Mutating a minibinder against a DUF1877 family protein

A tryptophan, sitting beside a tyrosine in a loop, was the most distinctive residue of this site. It belonged to a DUF1877 family protein from Sinimarinibacterium, and the sequence used may be just one domain of that protein.

The target was: MIGYDFRLHAGRSMLQGVEYVELQAGAFAQQYWKDDSRYVQASAFALIDRPLREASDYEDVHSTVTLAGEAVKRCCDAWRAAARRIEAGEVLTAVRALGVAHLPLIDGEIGLQAPQVIALLDGLADYFEQAAQTKSACTVVGL

The starting design, a 64-residue minibinder, was: ESRAELFAKYLRALSKTFEESKKSGKFDEKIFKEIFKEEVGDDAEYYEKILKQQIEKLKEFFNQ

Backbone model:
Amino acid sequence: MIGYDFRLHAGRSMLQGVEYVELQAGAFAQQYWKDDSRYVQASAFALIDRPLREASDYEDVHSTVTLAGEAVKRCCDAWRAAARRIEAGEVLTAVRALGVAHLPLIDGEIGLQAPQVIALLDGLADYFEQAAQTKSACTVVGL
Amino acid sequence: ESRAELFAKYLRALSKTFEESKKSGKFDEKIFKEIFKEEVGDDAEYYEKILKQQIEKLKEFFNQ
Repeated sequence: MIGYDFRLHAGRSMLQGVEYVELQAGAFAQQYWKDDSRYVQASAFALIDRPLREASDYEDVHSTVTLAGEAVKRCCDAWRAAARRIEAGEVLTAVRALGVAHLPLIDGEIGLQAPQVIALLDGLADYFEQAAQTKSACTVVGL
Repeated sequence: ESRAELFAKYLRALSKTFEESKKSGKFDEKIFKEIFKEEVGDDAEYYEKILKQQIEKLKEFFNQ
């Protein structure tokens, strides 16, 4: 068991701990564990966070950032592009675009869990877009 | 110390705190700070700001 959970969790009651990045619709209002939030295991999120680091001030899983407008679009486009490359069997190219290069031996893990990673990347992009549409921004709350 | 090693220490501190809080049914800030210091050691100052936020999150998680 390699321990990476690539699920996009919709409820805090389903979490196996507190080591999760929280995604919120709208600007950060100093609230945590909101009802409409989504959660990704921090260790798994760290493997796919390069688009966020390139689109915002996001540095790592401890960062809390808010994205709006074109930053959301750039981030979503990058996650979706990586998902399409994984679907096409171009895992190594996707791994580089996602930022896993700083964790050795992880490209095999993404290949082994490709359906889950694809679903996570598409789910993140969908959530970011919906948040931007409905609340003008998406916030990523670090740990 | 590398970022990966520091992150692993931080995650261990969170995991231990979660298990203790689950056993007792509540979050105890003093216990978290003790576990955090034990796991993170000399790098605690790097996490000072992050620790403050995490205490708020843990309080909200267990005390809702």

Every structure and every effect on binding that I describe came from prediction, with nothing measured in a laboratory.

The binder's first and third helices lay across a site made mostly of loops, including the target's W33 and its C-terminal residue, L143. In each round, a script mutated the best design so far, which I call the incumbent.

Round 1 made S15K+F18Y in the first helix. The backbone of S15 had hydrogen-bonded to the target's E19, and F18 had rested on its Q16, G17 and V18. Versus the incumbent, the pair was predicted to bind better, and both mutations were kept. Y18 held the same contacts and K15 had no steady partner. The binder's L14 gained the target's V18, while Y10 lost a hydrogen bond to the target's L143. Tyrosine may suit a partly exposed loop, but the contacts did not clearly explain the gain.

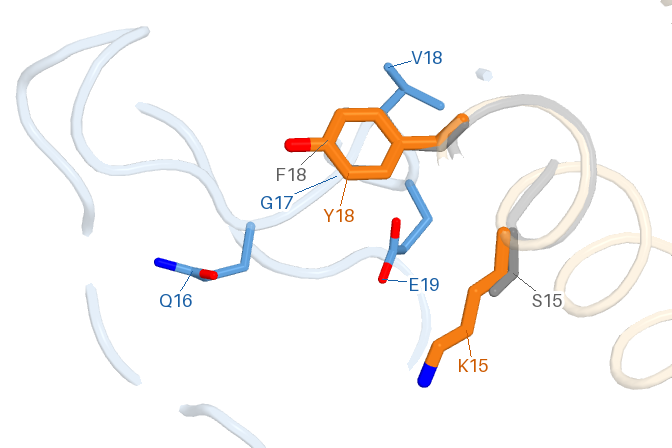
S15K+F18Y beside the target's Q16, G17, V18 and E19, with old side chains gray, new ones orange and target residues blue. Dashes in these pictures mark polar contacts in a single prediction; some don't hold up in repeat predictions, and the text doesn't count them.

Round 2 made K57I+E60M in the third helix. K57 had lain against the target's Y32 and W33, hydrogen-bonding to the G142 backbone and, through its own backbone, to W33. E60 had touched Y32 and bonded to its backbone. With these changes, the binder was expected to bind far worse, and no reliable pose emerged. Lysine offers a long hydrocarbon stem and a polar tip, and isoleucine probably could not replace both.

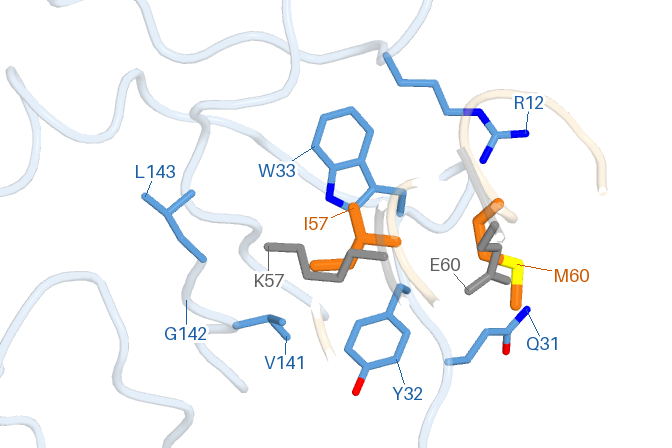
K57I+E60M near the target's Y32, W33 and G142.

Round 3 tried K57L+L58F, replacing that lysine and a leucine that touched the target's V18. The modeled complex suggested much looser binding, and its arrangement was uncertain. Leucine also lacks a polar tip, and the new ring may have crowded V18.

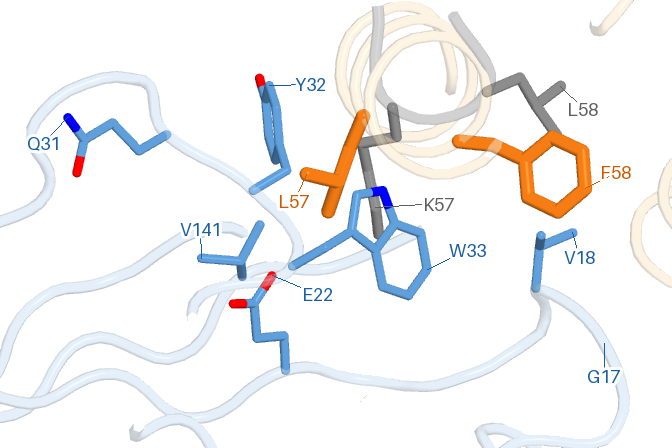
K57L+L58F laid onto the earlier pose, near the target's V18, Y32 and W33.

Round 4 paired L14V+K57I. L14 had reached the target's V18, E19 and L143, and K57 had linked its W33 and G142. The variant showed a large loss in predicted affinity and could not be placed with confidence. Valine's shorter reach may have compounded the loss of the lysine.

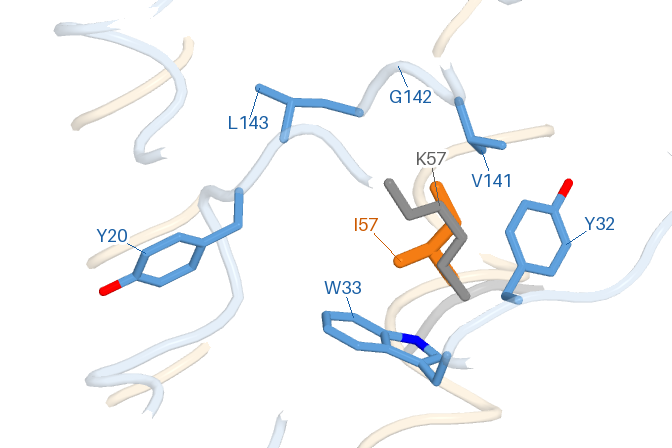
K57I near the target's Y32, W33 and G142.

Round 5 made E60A+F61V. E60 had contacted the target's Y32, while F61 had covered its R12, V18 and W33, with a backbone hydrogen bond to R12. Against the incumbent, this was computed to bind far worse. No dependable pose remained, perhaps because valine could not fill the space the ring left.

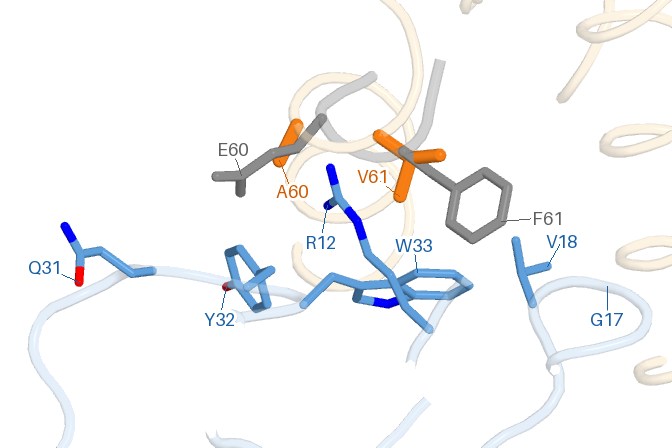
E60A+F61V near the target's R12, V18, Y32 and W33.

Round 6 tried Y18L+L58F, at two positions that both touched the target's V18. The forecast was that the binder would hold the target far less well, and its position was unresolved. Removing a flat ring on one side and adding bulk on the other may have spoiled the fit around that valine.

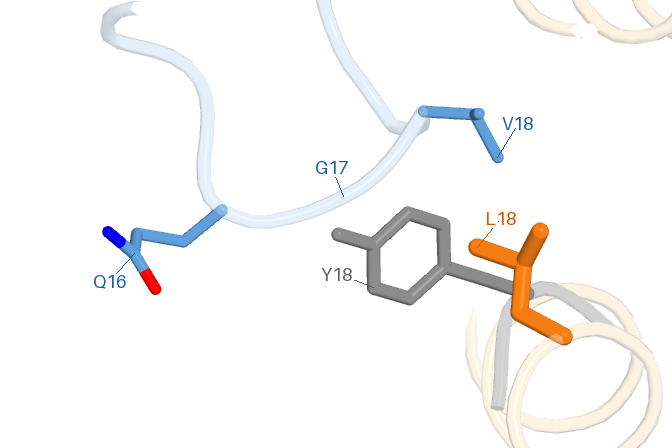
Y18L laid onto the earlier pose, beside the target's Q16, G17 and V18.

Round 7 combined Y18M+Y47H+L58M. Y18 had covered the target's Q16 through V18, Y47 had leaned on its H62, and L58 on its V18. The model suggested greatly loosened binding, though a pose survived. M58 kept V18, but M18 lost Q16, H47 had no steady contact, and the binder's L14 left V18 and L143. A new hydrogen bond from Q53 to the target's L143 backbone apparently could not offset the thinner packing.

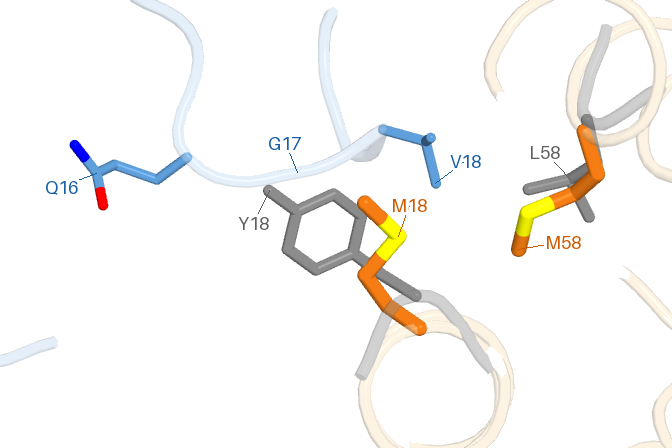
Y18M and L58M beside the target's Q16, G17 and V18.

Round 8 made F7A+Q53W+K57E. F7 had sat against the target's A42, S43, V61 and L143. Q53 had touched its Y32 and hydrogen-bonded to T64 and the G142 backbone, which K57 also bonded. Computed affinity dropped sharply, with no trustworthy pose. Reversing a charge near the target's C-terminal carboxylate was plausibly costly, but so were the other two changes.

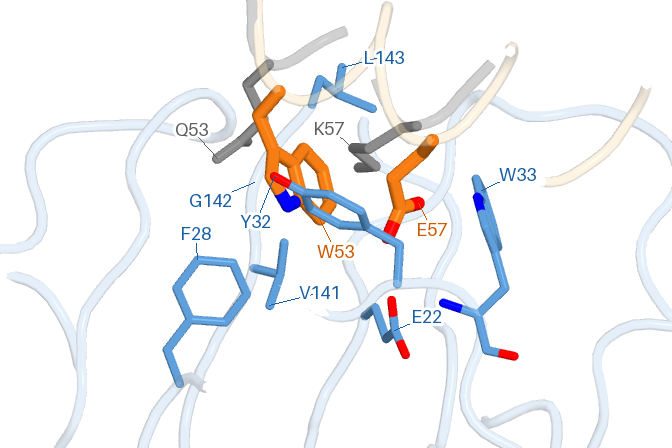
Q53W and K57E laid onto the earlier pose, near the target's Y32, W33, G142 and L143.

Round 9 tried Y47W+K57A, replacing the ring on the target's H62 and the lysine on its Y32 and W33. The pair was predicted to bind far worse than the incumbent and had no settled placement. Alanine supplies neither stem nor amine, though the bulkier tryptophan may have shared the blame.

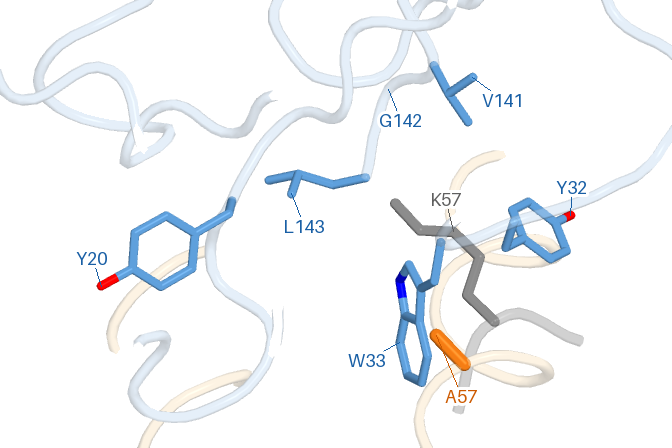
K57A near the target's Y32, W33 and G142.

Round 10 made F7M+Y10F+L58R. F7 had occupied the patch around the target's V61, Y10 had touched its H62 and L143, and L58 its V18. So altered, the binder was expected to bind much more weakly, and the pose became unreliable. Putting a charge against the nonpolar V18 was one likely cause.

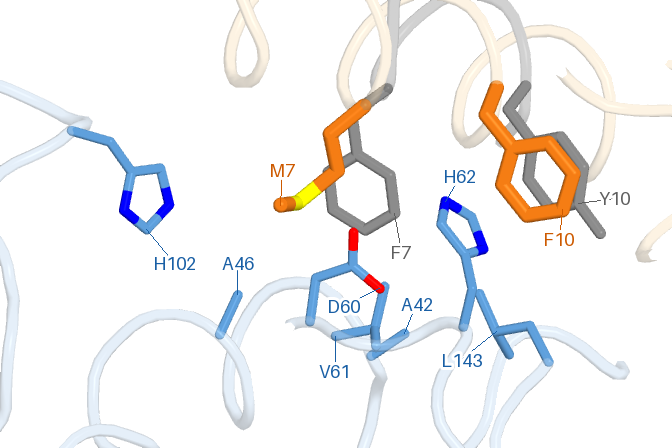
F7M and Y10F near the target's A42, V61, H62 and L143.

Round 11 paired Q54Y+F61D. Q54 had only grazed the target's L143, whereas F61 had packed against its R12, V18 and W33. The prediction pointed to far looser binding, without a credible pose. A small, charged aspartate was presumably a poor match for that largely nonpolar patch.

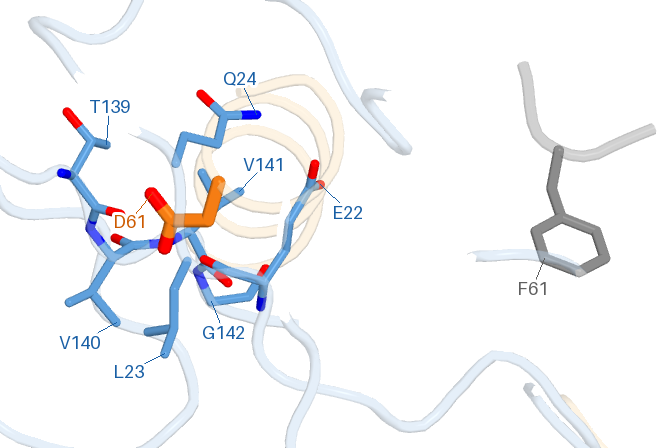
F61D laid onto the earlier pose, with the target's E22, L23, V140 and V141.

Round 12 made L58V+E60D, shortening the side chains that met the target's V18 and Y32, respectively. The result was a large loss in modeled affinity, and no clear pose. Both changes look conservative, but valine and aspartate reach less far and favor helices less.

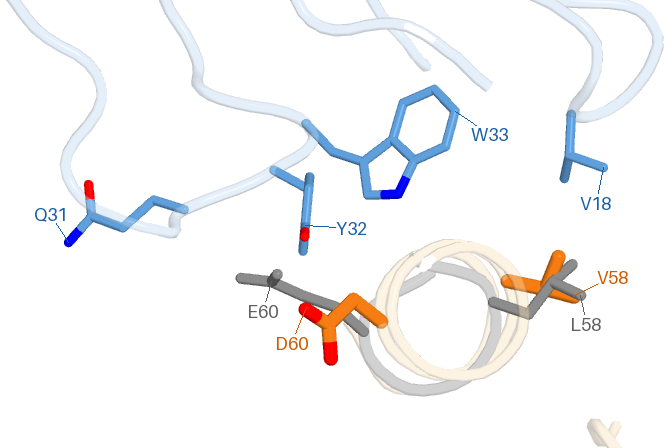
L58V+E60D near the target's V18, Y32 and W33.

Round 13 tried E56A+F61S. E56 had just brushed the target's Y32, and F61 had spanned its V18 and W33. Relative to the incumbent, predicted binding was far worse, with the placement in doubt. Losing the large ring seemed the likelier cause.

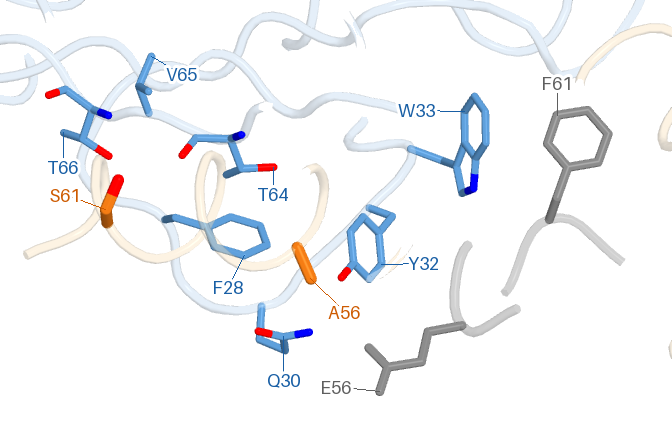
E56A+F61S laid onto the earlier pose, with the target's F28, Y32, W33 and T64.

Round 14 combined R3N+F61W+F62D. R3 had formed a salt bridge with the target's D60, F61 had sat on its V18 and W33, and F62 had no steady target contact. With these in place, the binder was expected to bind far worse, and no convincing pose appeared. The salt bridge could no longer form, and aspartate at 62 may have unsettled the binder's own fold.

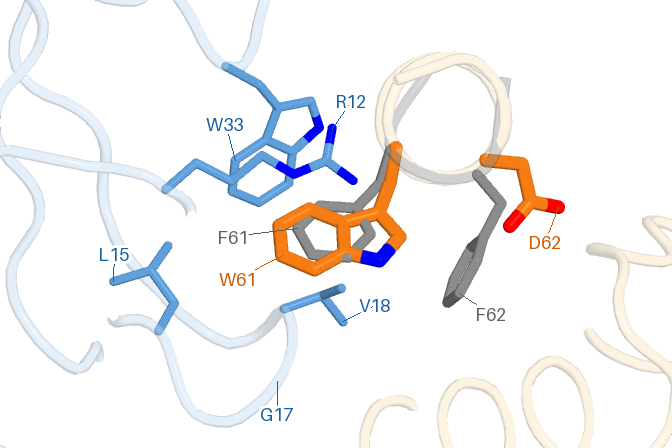
F61W and F62D near the target's R12, L15, V18 and W33.

Round 15 made F7N+Q54Y+K57S. F7 had packed around the target's V61, Q54 had skimmed its L143, and K57 had stretched from W33 to G142. Modeling suggested a much looser complex of uncertain geometry. Short polar side chains probably could not stand in for either the ring or the lysine.

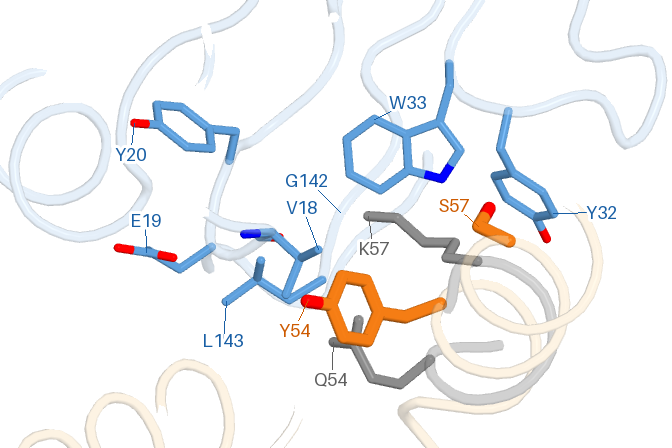
Q54Y and K57S laid onto the earlier pose, near the target's Y32, W33, G142 and L143.

Round 16 paired Y10L+F61W. Y10 had touched the target's H62 and L143, and F61 its R12, V18 and W33. This variant showed a loss in predicted affinity, though it kept a pose. W61 retained the old contacts and added the target's L15, but L10 lost L143, and Y18 slipped off the target's Q16. Tryptophan could therefore fit, perhaps at the cost of nudging its neighbors. The incumbent still dated from round 1.

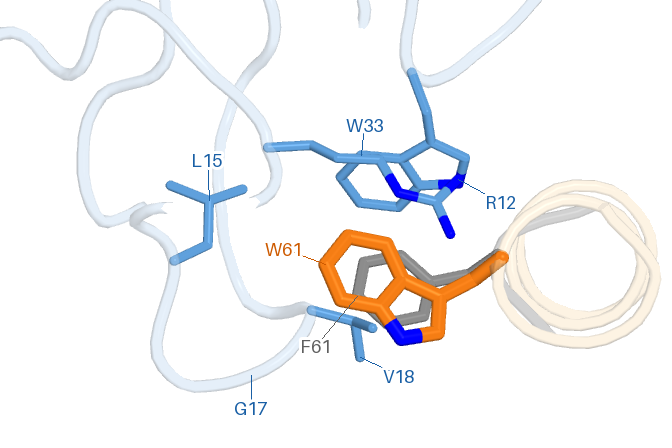
F61W near the target's R12, L15, V18 and W33.

Round 17 made A4I+A8F in the first helix, where neither alanine had a steady target contact. Versus the incumbent, the pair was predicted to bind better, and it was carried forward. I4 reached the target's H102, while F8 only brushed its Y4 and S43. The binder's L11 gained S43, and Q53 bonded to the L143 backbone. The larger side chains likely widened the interface without displacing existing anchors.

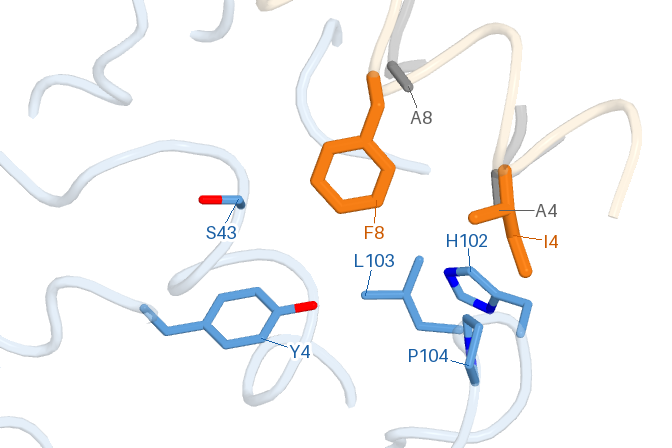
A4I+A8F near the target's Y4, S43, H102, L103 and P104.

Round 18 combined K33L+Q53K+E60V. The binder's K33, in the second helix, had no steady target contact. Q53 and E60 had both touched the target's Y32, with Q53 bonding to the backbone of G142 and L143, and E60 to that of Y32. The changed binder was expected to bind better, and all three mutations stayed. K53 hydrogen-bonded to the target's T64 and the backbone of H62, G142 and L143, and lay against L143. V60 met the target's W33, E56 settled on its Y32, and L33 remained off the interface. An amine plausibly suited that cluster of oxygens, although no mutation was tested alone.

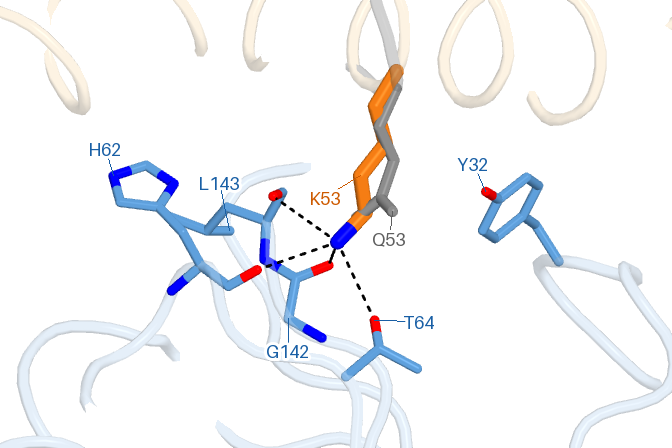
Q53K among the target's Y32, H62, T64, G142 and L143.

Round 19 tried L6V+F36V, at positions with no steady target contact. The modeled complex suggested essentially unchanged binding, so the incumbent stood. Neither valine reached the target, which probably explained the small effect, although Y10 lost its contact with the target's L143.

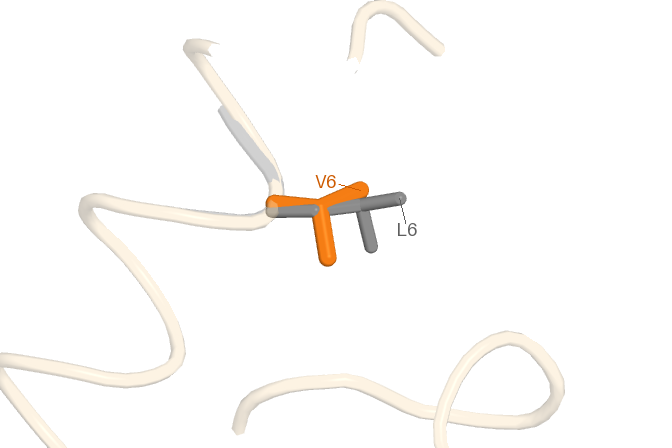
L6V, with no target residue close enough to be drawn.

The overall best was the round 18 design, carrying A4I+A8F+S15K+F18Y+K33L+Q53K+E60V. It was predicted to bind far better than the start, with a confidently modeled interface.

Its sequence was: ESRIELFFKYLRALKKTYEESKKSGKFDEKIFLEIFKEEVGDDAEYYEKILKKQIEKLKVFFNQ

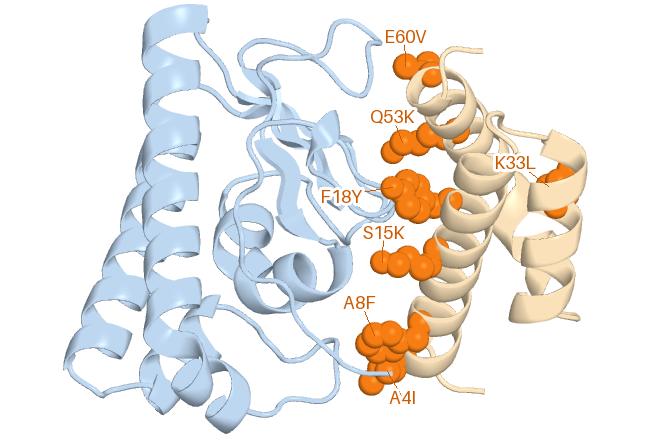
The whole final complex, with the target pale blue, the binder pale orange and side chains that differ from the start as orange spheres.

So what did this target want? The predictions favored lysines at binder positions 53 and 57, offering amines to the target's C-terminal backbone, with the stem of 57 lying on its Y32 and W33. Around the target's V18 and W33, they favored leucines at 14 and 58, tyrosine at 18, valine at 60 and phenylalanine at 61. Along the rest of the site, they favored isoleucine at 4 against the target's H102, L103 and P104, phenylalanine at 7 against its V61, and tyrosine at 10 against its H62 and L143.

They argued against replacing K57 or L58, shrinking the rings at 7, 18 or 61, and putting charges on the nonpolar patch. Because mutations always came in groups, these lessons remain inferences, but the models favored keeping those anchors and adding contacts around them.